Target, an endonuclease domain-containing protein from Alphaproteobacteria: MYEFAKAMRNDPTDAEYRLWYHLSNRQLLNHKFRRQHPIPPYIVDFCCIEKKIIIELDGGQHAEDGHAIYDKKRDEFLKNAGYDVIRFWNQEVMKNIDSVIETILYKLEHKY

Starting binder, a nanobody numbered sequentially along its chain: QVQLVESGGGPVEAGGSLRLSCAASGRNVRNMTLAWFRQAPGKEREFLSVLSWILGSTSIADSVKGRFTMSRDPAKITVYLQMNGLKPEDTAVYYCAASAYTGLFRLDKEEKYDDWGQGTQVTVSS

Predicted starting complex, target first:
Amino acid sequence: MYEFAKAMRNDPTDAEYRLWYHLSNRQLLNHKFRRQHPIPPYIVDFCCIEKKIIIELDGGQHAEDGHAIYDKKRDEFLKNAGYDVIRFWNQEVMKNIDSVIETILYKLEHKY
Amino acid sequence: QVQLVESGGGPVEAGGSLRLSCAASGRNVRNMTLAWFRQAPGKEREFLSVLSWILGSTSIADSVKGRFTMSRDPAKITVYLQMNGLKPEDTAVYYCAASAYTGLFRLDKEEKYDDWGQGTQVTVSS
């Protein structure tokens, strides 16, 4: 099977880059985030291990095609492993980054 | 994964008020977004309101702005729809829905919601 269709659907790198710009270098309340972090059998978009917070970004167009990005099985696994999962559209990150950051900050301050 | 149970529907006279409740349970519900939709007979499901659980902020459809208000009770993991000034055209089955997305951005489409309640009937007499 030809991989070009997968590459065309996986162009969320702009949203991942934009969010990473704000998460990296302990910028948010001195917490370390990791990008593309393995929690086998999955790889999550962003993770703060110390707070057990996972941030997932979903392709808005693909989700709108009735292809729910996940995948309740993935989310159930991550929650069973003790993580809180918060999820944003790529378009939300690109167009409403301040709201996304506010939500993450609130979660970091009130995770317990 | 998430279970949603609506209540509070019933008959009401035009001009009256009702408060609908949606009790939510399940994992990660506090990181989710909860919404109210309605479906009148023979019509498509209509978005009414959405609430981000984390921030408690809401957005409401223009068609019901000023009459309907969405809120939450964090202690009970419950959201509410306060409906005032009810009209016969508000007669519908009202549904609570939950989305895995944490924010409010563009969640006015039913396809964004993975979990739905059974619905509660609201009937507004003239």

All structures and binding effects here are computed predictions, not measurements.

## Trial 1: S52I

The binder's S52, in CDR2, has no stable contact with the target. Would the S52I variant be expected to bind less well than the starting design?

No, it is predicted to bind better, and S52I is kept. I52 makes no stable contact either, but other binder residues rearrange theirs. N28 gains a hydrogen bond to target K79, and N31 bonds to target D84 and takes over N28's bond to the target's V85 backbone. Binder T102 loses some contact. Any benefit is probably indirect, perhaps through loop shape.

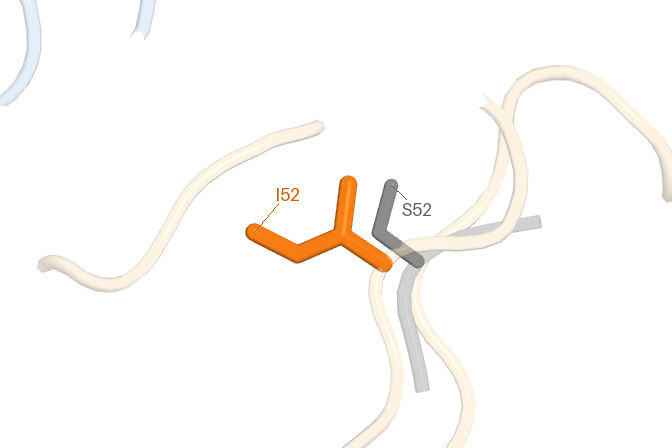
S52I, with the old side chain gray and the new one orange; target residues, blue in other close-ups, are too distant to appear. Throughout, dashed lines are the polar contacts of just the one model drawn; the discussion ignores those that don't recur across predictions.

## Trial 2: K112G

The binder's K112, in CDR3, only grazes target G66 and W89. Is K112G deleterious to predicted binding?

Yes, severely. No reliable bound arrangement emerges, so K112 stays. Such faint contacts do not explain so large a loss.

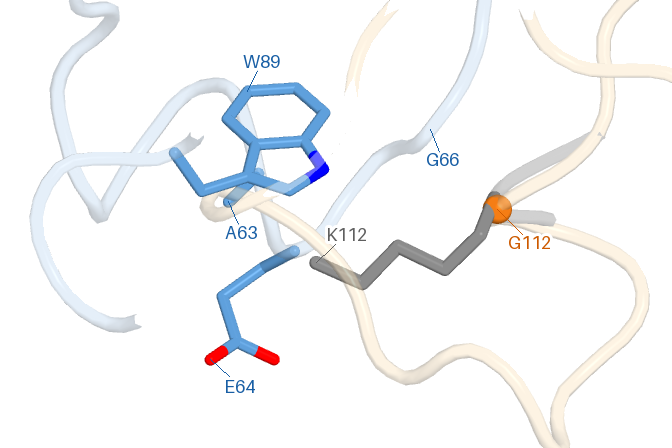
K112G laid onto the earlier design's pose, near target A63, E64, G66 and W89.

## Trial 3: T102E and E111H

In CDR3, binder T102 forms a backbone-to-backbone hydrogen bond with target R87 and rests against F88, while binder E111 touches target G66. Do T102E and E111H give better predicted affinity than the best design so far has?

No, far poorer, and both are dropped. The binder cannot be placed with confidence. A charge beside the target's F88 may be costly, but the two substitutions cannot be judged separately.

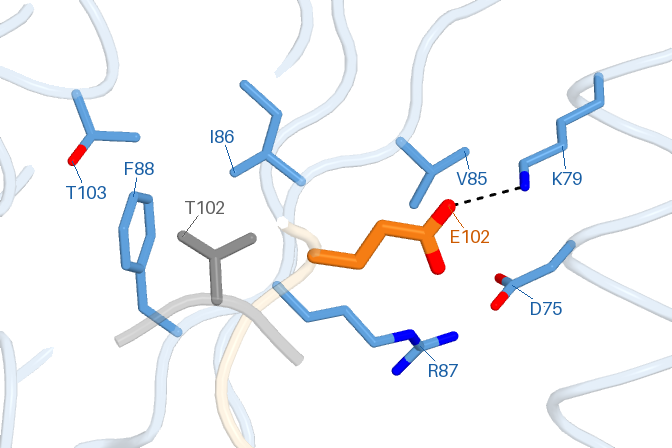
T102E with nearby target residues, including I86, R87, F88 and T103.

## Trial 4: T102F

T102F alone puts an aromatic ring at that same spot beside target R87 and F88. Would you expect a better or a worse binder?

A much worse one is predicted, with no convincing complex, so T102 stays. The ring may be too bulky to let the two backbones pair.

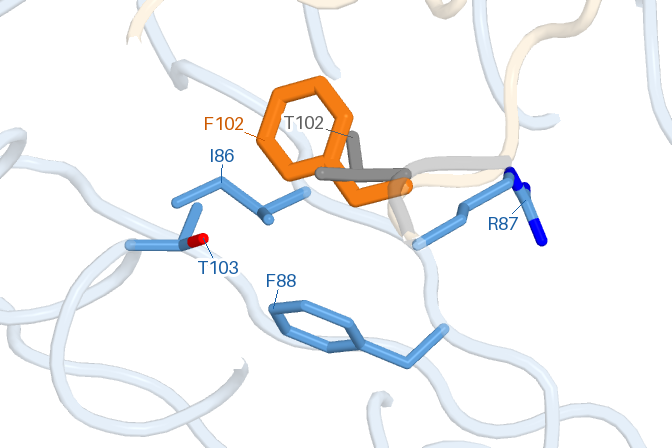
T102F beside target I86, R87, F88 and T103.

## Trial 5: Y101P and K112E

Binder Y101, in CDR3, hydrogen-bonds to target D58 and also lies against Y70, R87, F88 and W89. Binder K112 brushes target G66 and W89. Is the design improved by Y101P with K112E?

It appears not: predicted binding worsens greatly, no dependable pose is found, and neither is kept. Proline removes the ring and hydroxyl and constrains the backbone, a plausible cause, although the charge reversal at 112 could also be responsible.

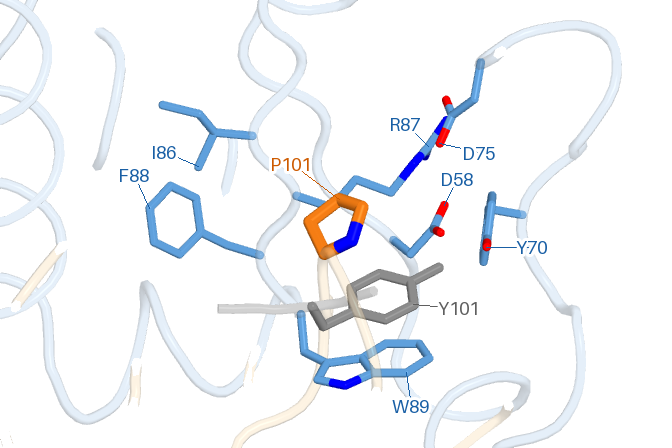
Y101P laid onto the earlier design's pose, near target D58, Y70, R87, F88 and W89.

## Trial 6: F105H and K112F

Binder F105, in CDR3, sits against target Q91, E92 and K95, with its backbone hydrogen-bonded to E92. Binder K112 still skims target G66 and W89. Would a variant with F105H and K112F be expected to bind less well than the best design so far?

No, it is predicted to bind about as well, and is not adopted. H105 keeps the backbone bond, adds another hydrogen bond to target E92 and touches K95 and N96. F112 leans on target W89. With contacts also gained and lost elsewhere, the effects may cancel.

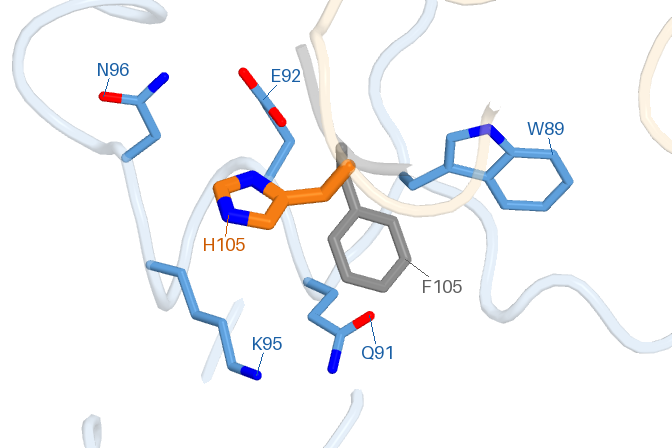
F105H beside target W89, Q91, E92, K95 and N96.

## Trial 7: N31E and F105Y

Binder N31, in CDR1, hydrogen-bonds to target D84, K107 and the V85 backbone, while binder F105 covers target Q91, E92 and K95. Is N31E with F105Y deleterious to modelled binding?

No, the pair is predicted to be advantageous, and both are carried forward. E31 forms salt bridges with target K79 and K107, which may outweigh repulsion from the target's nearby D84. Y105 makes the same contacts as phenylalanine. The salt bridges are a tempting explanation, but this trial isolates neither substitution.

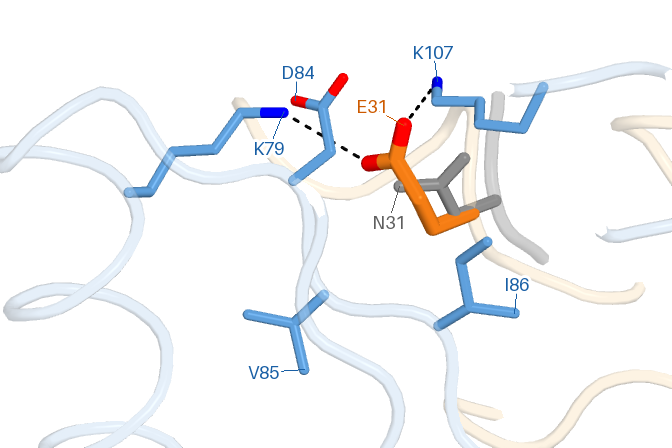
N31E among target K79, D84, V85, I86 and K107.

## Trial 8: I54F

Binder I54, in CDR2, nestles against target I86, T103 and Y106. Does I54F give better computed affinity?

No, much poorer, and I54 is retained. The variant has no trustworthy placement on the target. Both side chains are hydrophobic, so the likely problem is the size or shape of the ring.

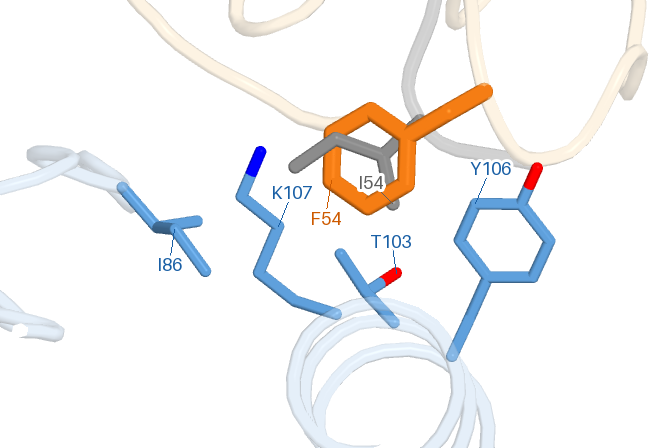
I54F beside target I86, T103, Y106 and K107.

## Trial 9: L55P and Y105F

Binder L55, in CDR2, lies on the target helix bearing E102, T103 and Y106, and binder Y105 contacts target Q91, E92 and K95. Do you think L55P and Y105F make a better or a worse binder?

The prediction is a far worse binder with no well-defined complex, and both are discarded. Earlier designs accommodate F105, so suspicion falls on proline, which could distort CDR2 and remove the leucine's packing. L55P is not tested alone, however.

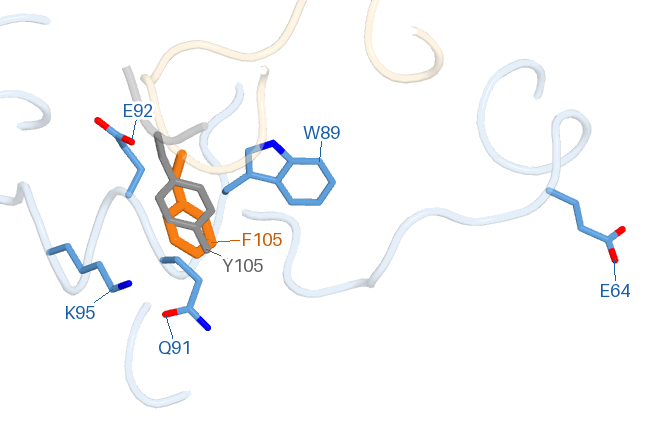
Y105F near target E64, W89, Q91, E92 and K95.

## Trial 10: Y105L

Y105L replaces the binder's ring against target Q91, E92 and K95 with an aliphatic side chain. Is the binder improved?

It appears not; predicted binding worsens, and Y105 stays. L105 reaches the same residues and keeps the backbone bond to target E92. Elsewhere, binder R27 loses its packing against target N80, and binder K112 against target W89. A flat ring may fit this surface better.

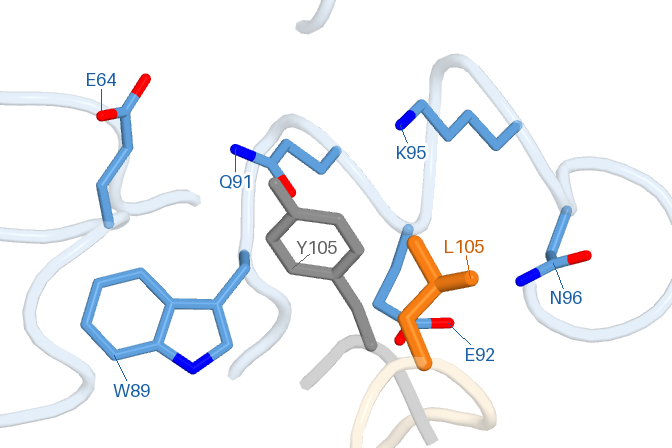
Y105L near target W89, Q91, E92, K95 and N96.

## Trial 11: R27L and N28K

In CDR1, binder R27 touches target K79 and N80, hydrogen-bonding to N80 and the K79 backbone. Binder N28 only just reaches target Y70, D75 and K79. Would R27L with N28K be expected to weaken binding?

No, predicted binding is about the same, and the pair is left behind. L27 retains only the packing against target K79. K28 gains a salt bridge to target D75 and a bond to the V85 backbone, but approaches the target's positive R87. The gains plausibly offset the losses.

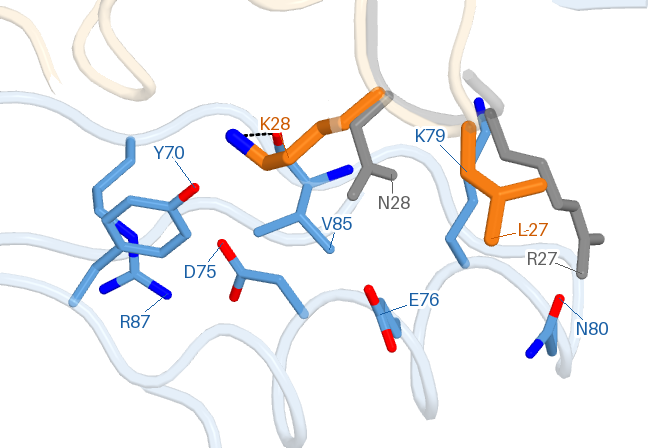
R27L and N28K near target D75, K79, N80, V85 and R87.

## Trial 12: K112Q

In the best design so far, binder K112 rests on target W89. Is K112Q deleterious to predicted binding?

Yes, strongly, and it is rejected. No credible binding mode is found. The lysine may help support CDR3 in this particular design, but its contact with the target hardly accounts for the size of the effect.

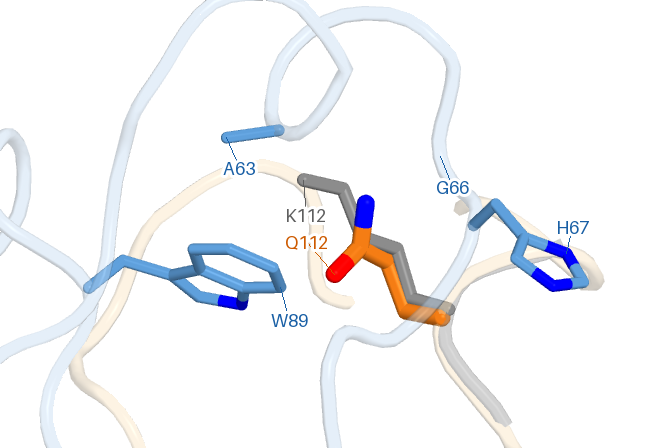
K112Q laid onto the earlier design's pose, near target A63, G66, H67 and W89.

## Trial 13: T102V

Binder T102 pairs its backbone with target R87 and touches F88. T102V exchanges its hydroxyl for a methyl group. Does that give better modelled affinity?

Yes, predicted affinity improves, and V102 joins the design. Both contacts persist and no new one explains the gain. Valine keeps threonine's compact, beta-branched shape, which suits strand pairing, and its nonpolar surface probably better matches the target's F88.

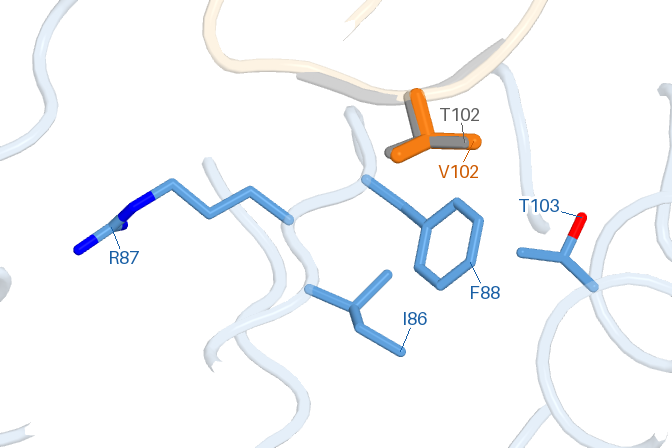
T102V beside target I86, R87, F88 and T103.

## Trial 14: N28R and A100Y

Binder N28 lightly contacts target D75 and K79, and binder A100, in CDR3, touches target Y70. Would you judge that N28R and A100Y make a better or a worse binder?

Neither: predicted binding stays comparable, and they are not kept. R28 forms a salt bridge with target D75 and bonds to the V85 backbone, while Y100 still touches target Y70. Repulsion from target R87 and contacts lost by binder E111 and K112 may cancel any gain.

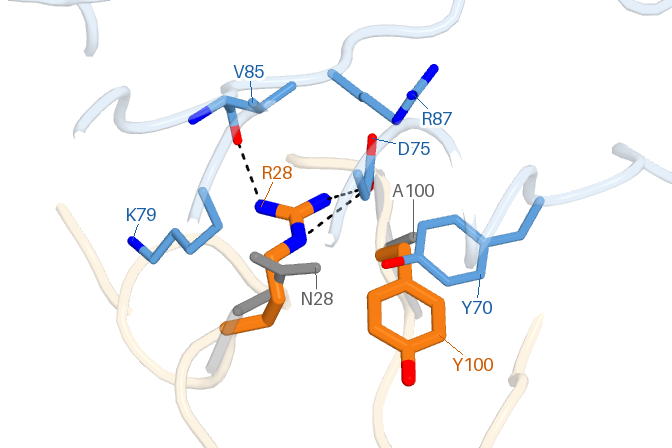
N28R and A100Y near target Y70, D75, K79, V85 and R87.

## Trial 15: L104R and R106H

In CDR3, the backbone of binder L104 hydrogen-bonds to target E92, and binder R106 bonds to the backbone of target E64. Is the binder improved by L104R and R106H?

It appears not; predicted binding hardly changes, and the best design so far stands. R104 preserves the backbone bond, while H106 has no lasting target contact. This suggests that neither original side chain contributes much.

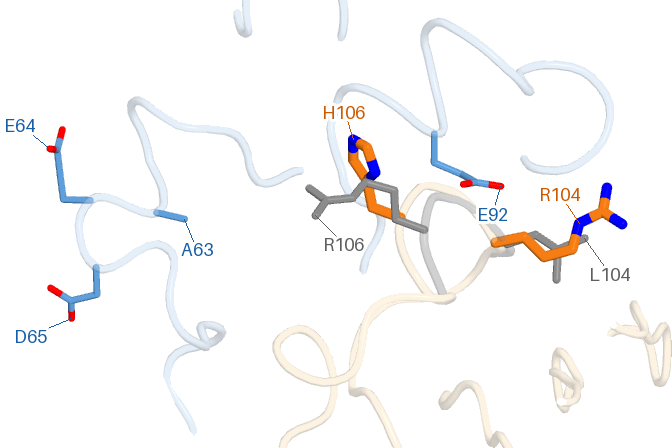
L104R and R106H near target A63, E64, D65 and E92.

## Trial 16: E31Y

Binder E31 forms salt bridges with target K79 and K107 and lies against D84 and V85. Would the E31Y variant be expected to bind less well?

Yes, weaker binding is predicted, so E31 remains. Y31 hydrogen-bonds to target D84 and K107 and touches I86, but the salt bridges vanish, along with some contacts elsewhere. A negative charge between the two target lysines seems more valuable than what the ring adds.

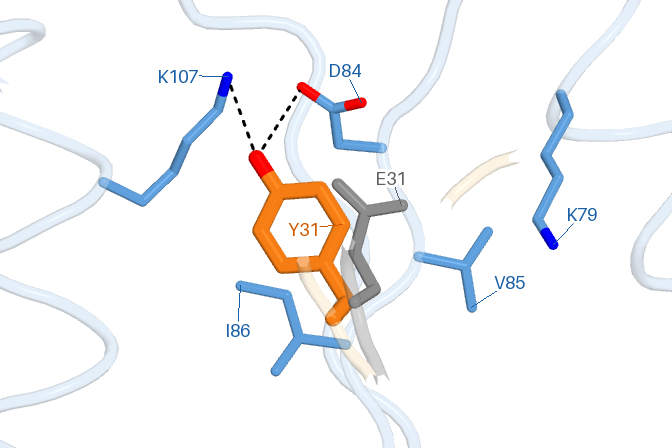
E31Y among target K79, D84, V85, I86 and K107.

## Trial 17: S57R and K112G

Binder S57, in CDR2, has no persistent target contact, and binder K112 now hydrogen-bonds to the backbone of target A63. Is S57R with K112G deleterious to computed binding?

No, the pair is predicted to be advantageous, and both are kept. R57 forms a salt bridge with target E102, while G112 makes no stable contact. K112G alone is predicted to be very damaging in trial 2, so context evidently matters. The new bridge may compensate, or the substitutions adopted since then may make the lysine dispensable.

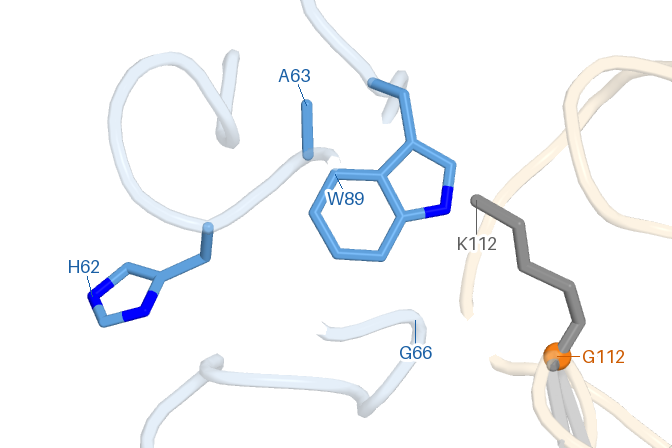
K112G near target H62, A63, G66 and W89.

## Trial 18: V102L

Binder V102 fits against target I86 and F88 and pairs with the R87 backbone. Does V102L give better predicted affinity than the best design so far has?

No, poorer, and V102 stays. L102 keeps all those contacts, so they do not explain the decline. Leucine is longer and lacks beta branching, which may make it a less comfortable fit beside the target strand.

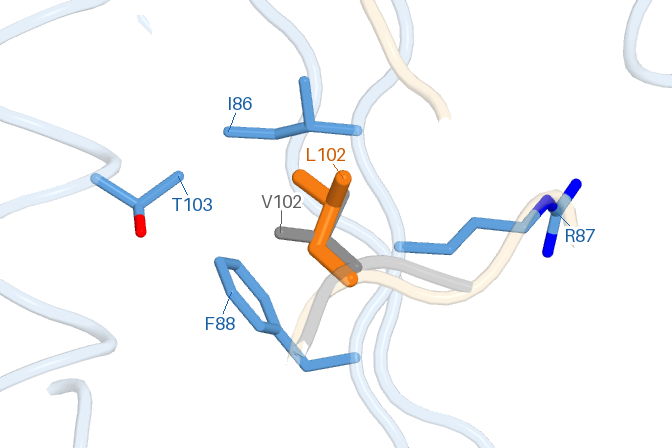
V102L beside target I86, R87, F88 and T103.

## The resulting design

The best design overall comes from trial 17. It carries N31E, S52I, S57R, T102V, F105Y and K112G, and is predicted to bind far better than the starting design, with a confidently modelled interface.

Its sequence: QVQLVESGGGPVEAGGSLRLSCAASGRNVREMTLAWFRQAPGKEREFLSVLIWILGRTSIADSVKGRFTMSRDPAKITVYLQMNGLKPEDTAVYYCAASAYVGLYRLDKEEGYDDWGQGTQVTVSS

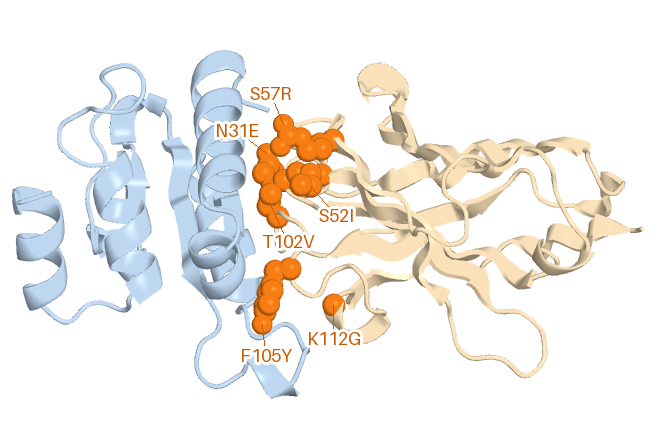
The final complex, with the target pale blue, the binder pale orange and the side chains that differ from the start shown as orange spheres.

## What this target wants

The predictions favor a CDR3 that lies along the target strand from I86 to W89. Binder position 102 pairs with the target's R87 backbone and does best with a small, nonpolar, beta-branched valine. Binder Y101 spreads over target R87, F88 and W89 and bonds to D58. At binder position 105, tyrosine is favored over leucine against target Q91 and E92, and the binder backbone at 104 and 105 bonds to that same E92.

Around this core, the predictions favor aliphatic packing and complementary charges. Binder I54 and L55 cover the target helix around T103, and glutamate at binder position 31 bridges target K79 and K107. Arginine at binder position 57 reaches target E102, although its benefit is seen only alongside K112G. Binder I52 appears to help indirectly.

The predictions argue against larger side chains at binder position 102, phenylalanine at 54 and tyrosine at 31. Less certainly, because they come in paired substitutions, they disfavor glutamate at 102 and proline at 55 or 101. Binder position 112 calls for caution: its contacts are slight, yet replacing its lysine alone is predicted to be very costly in earlier designs, while glycine is accommodated in the final one.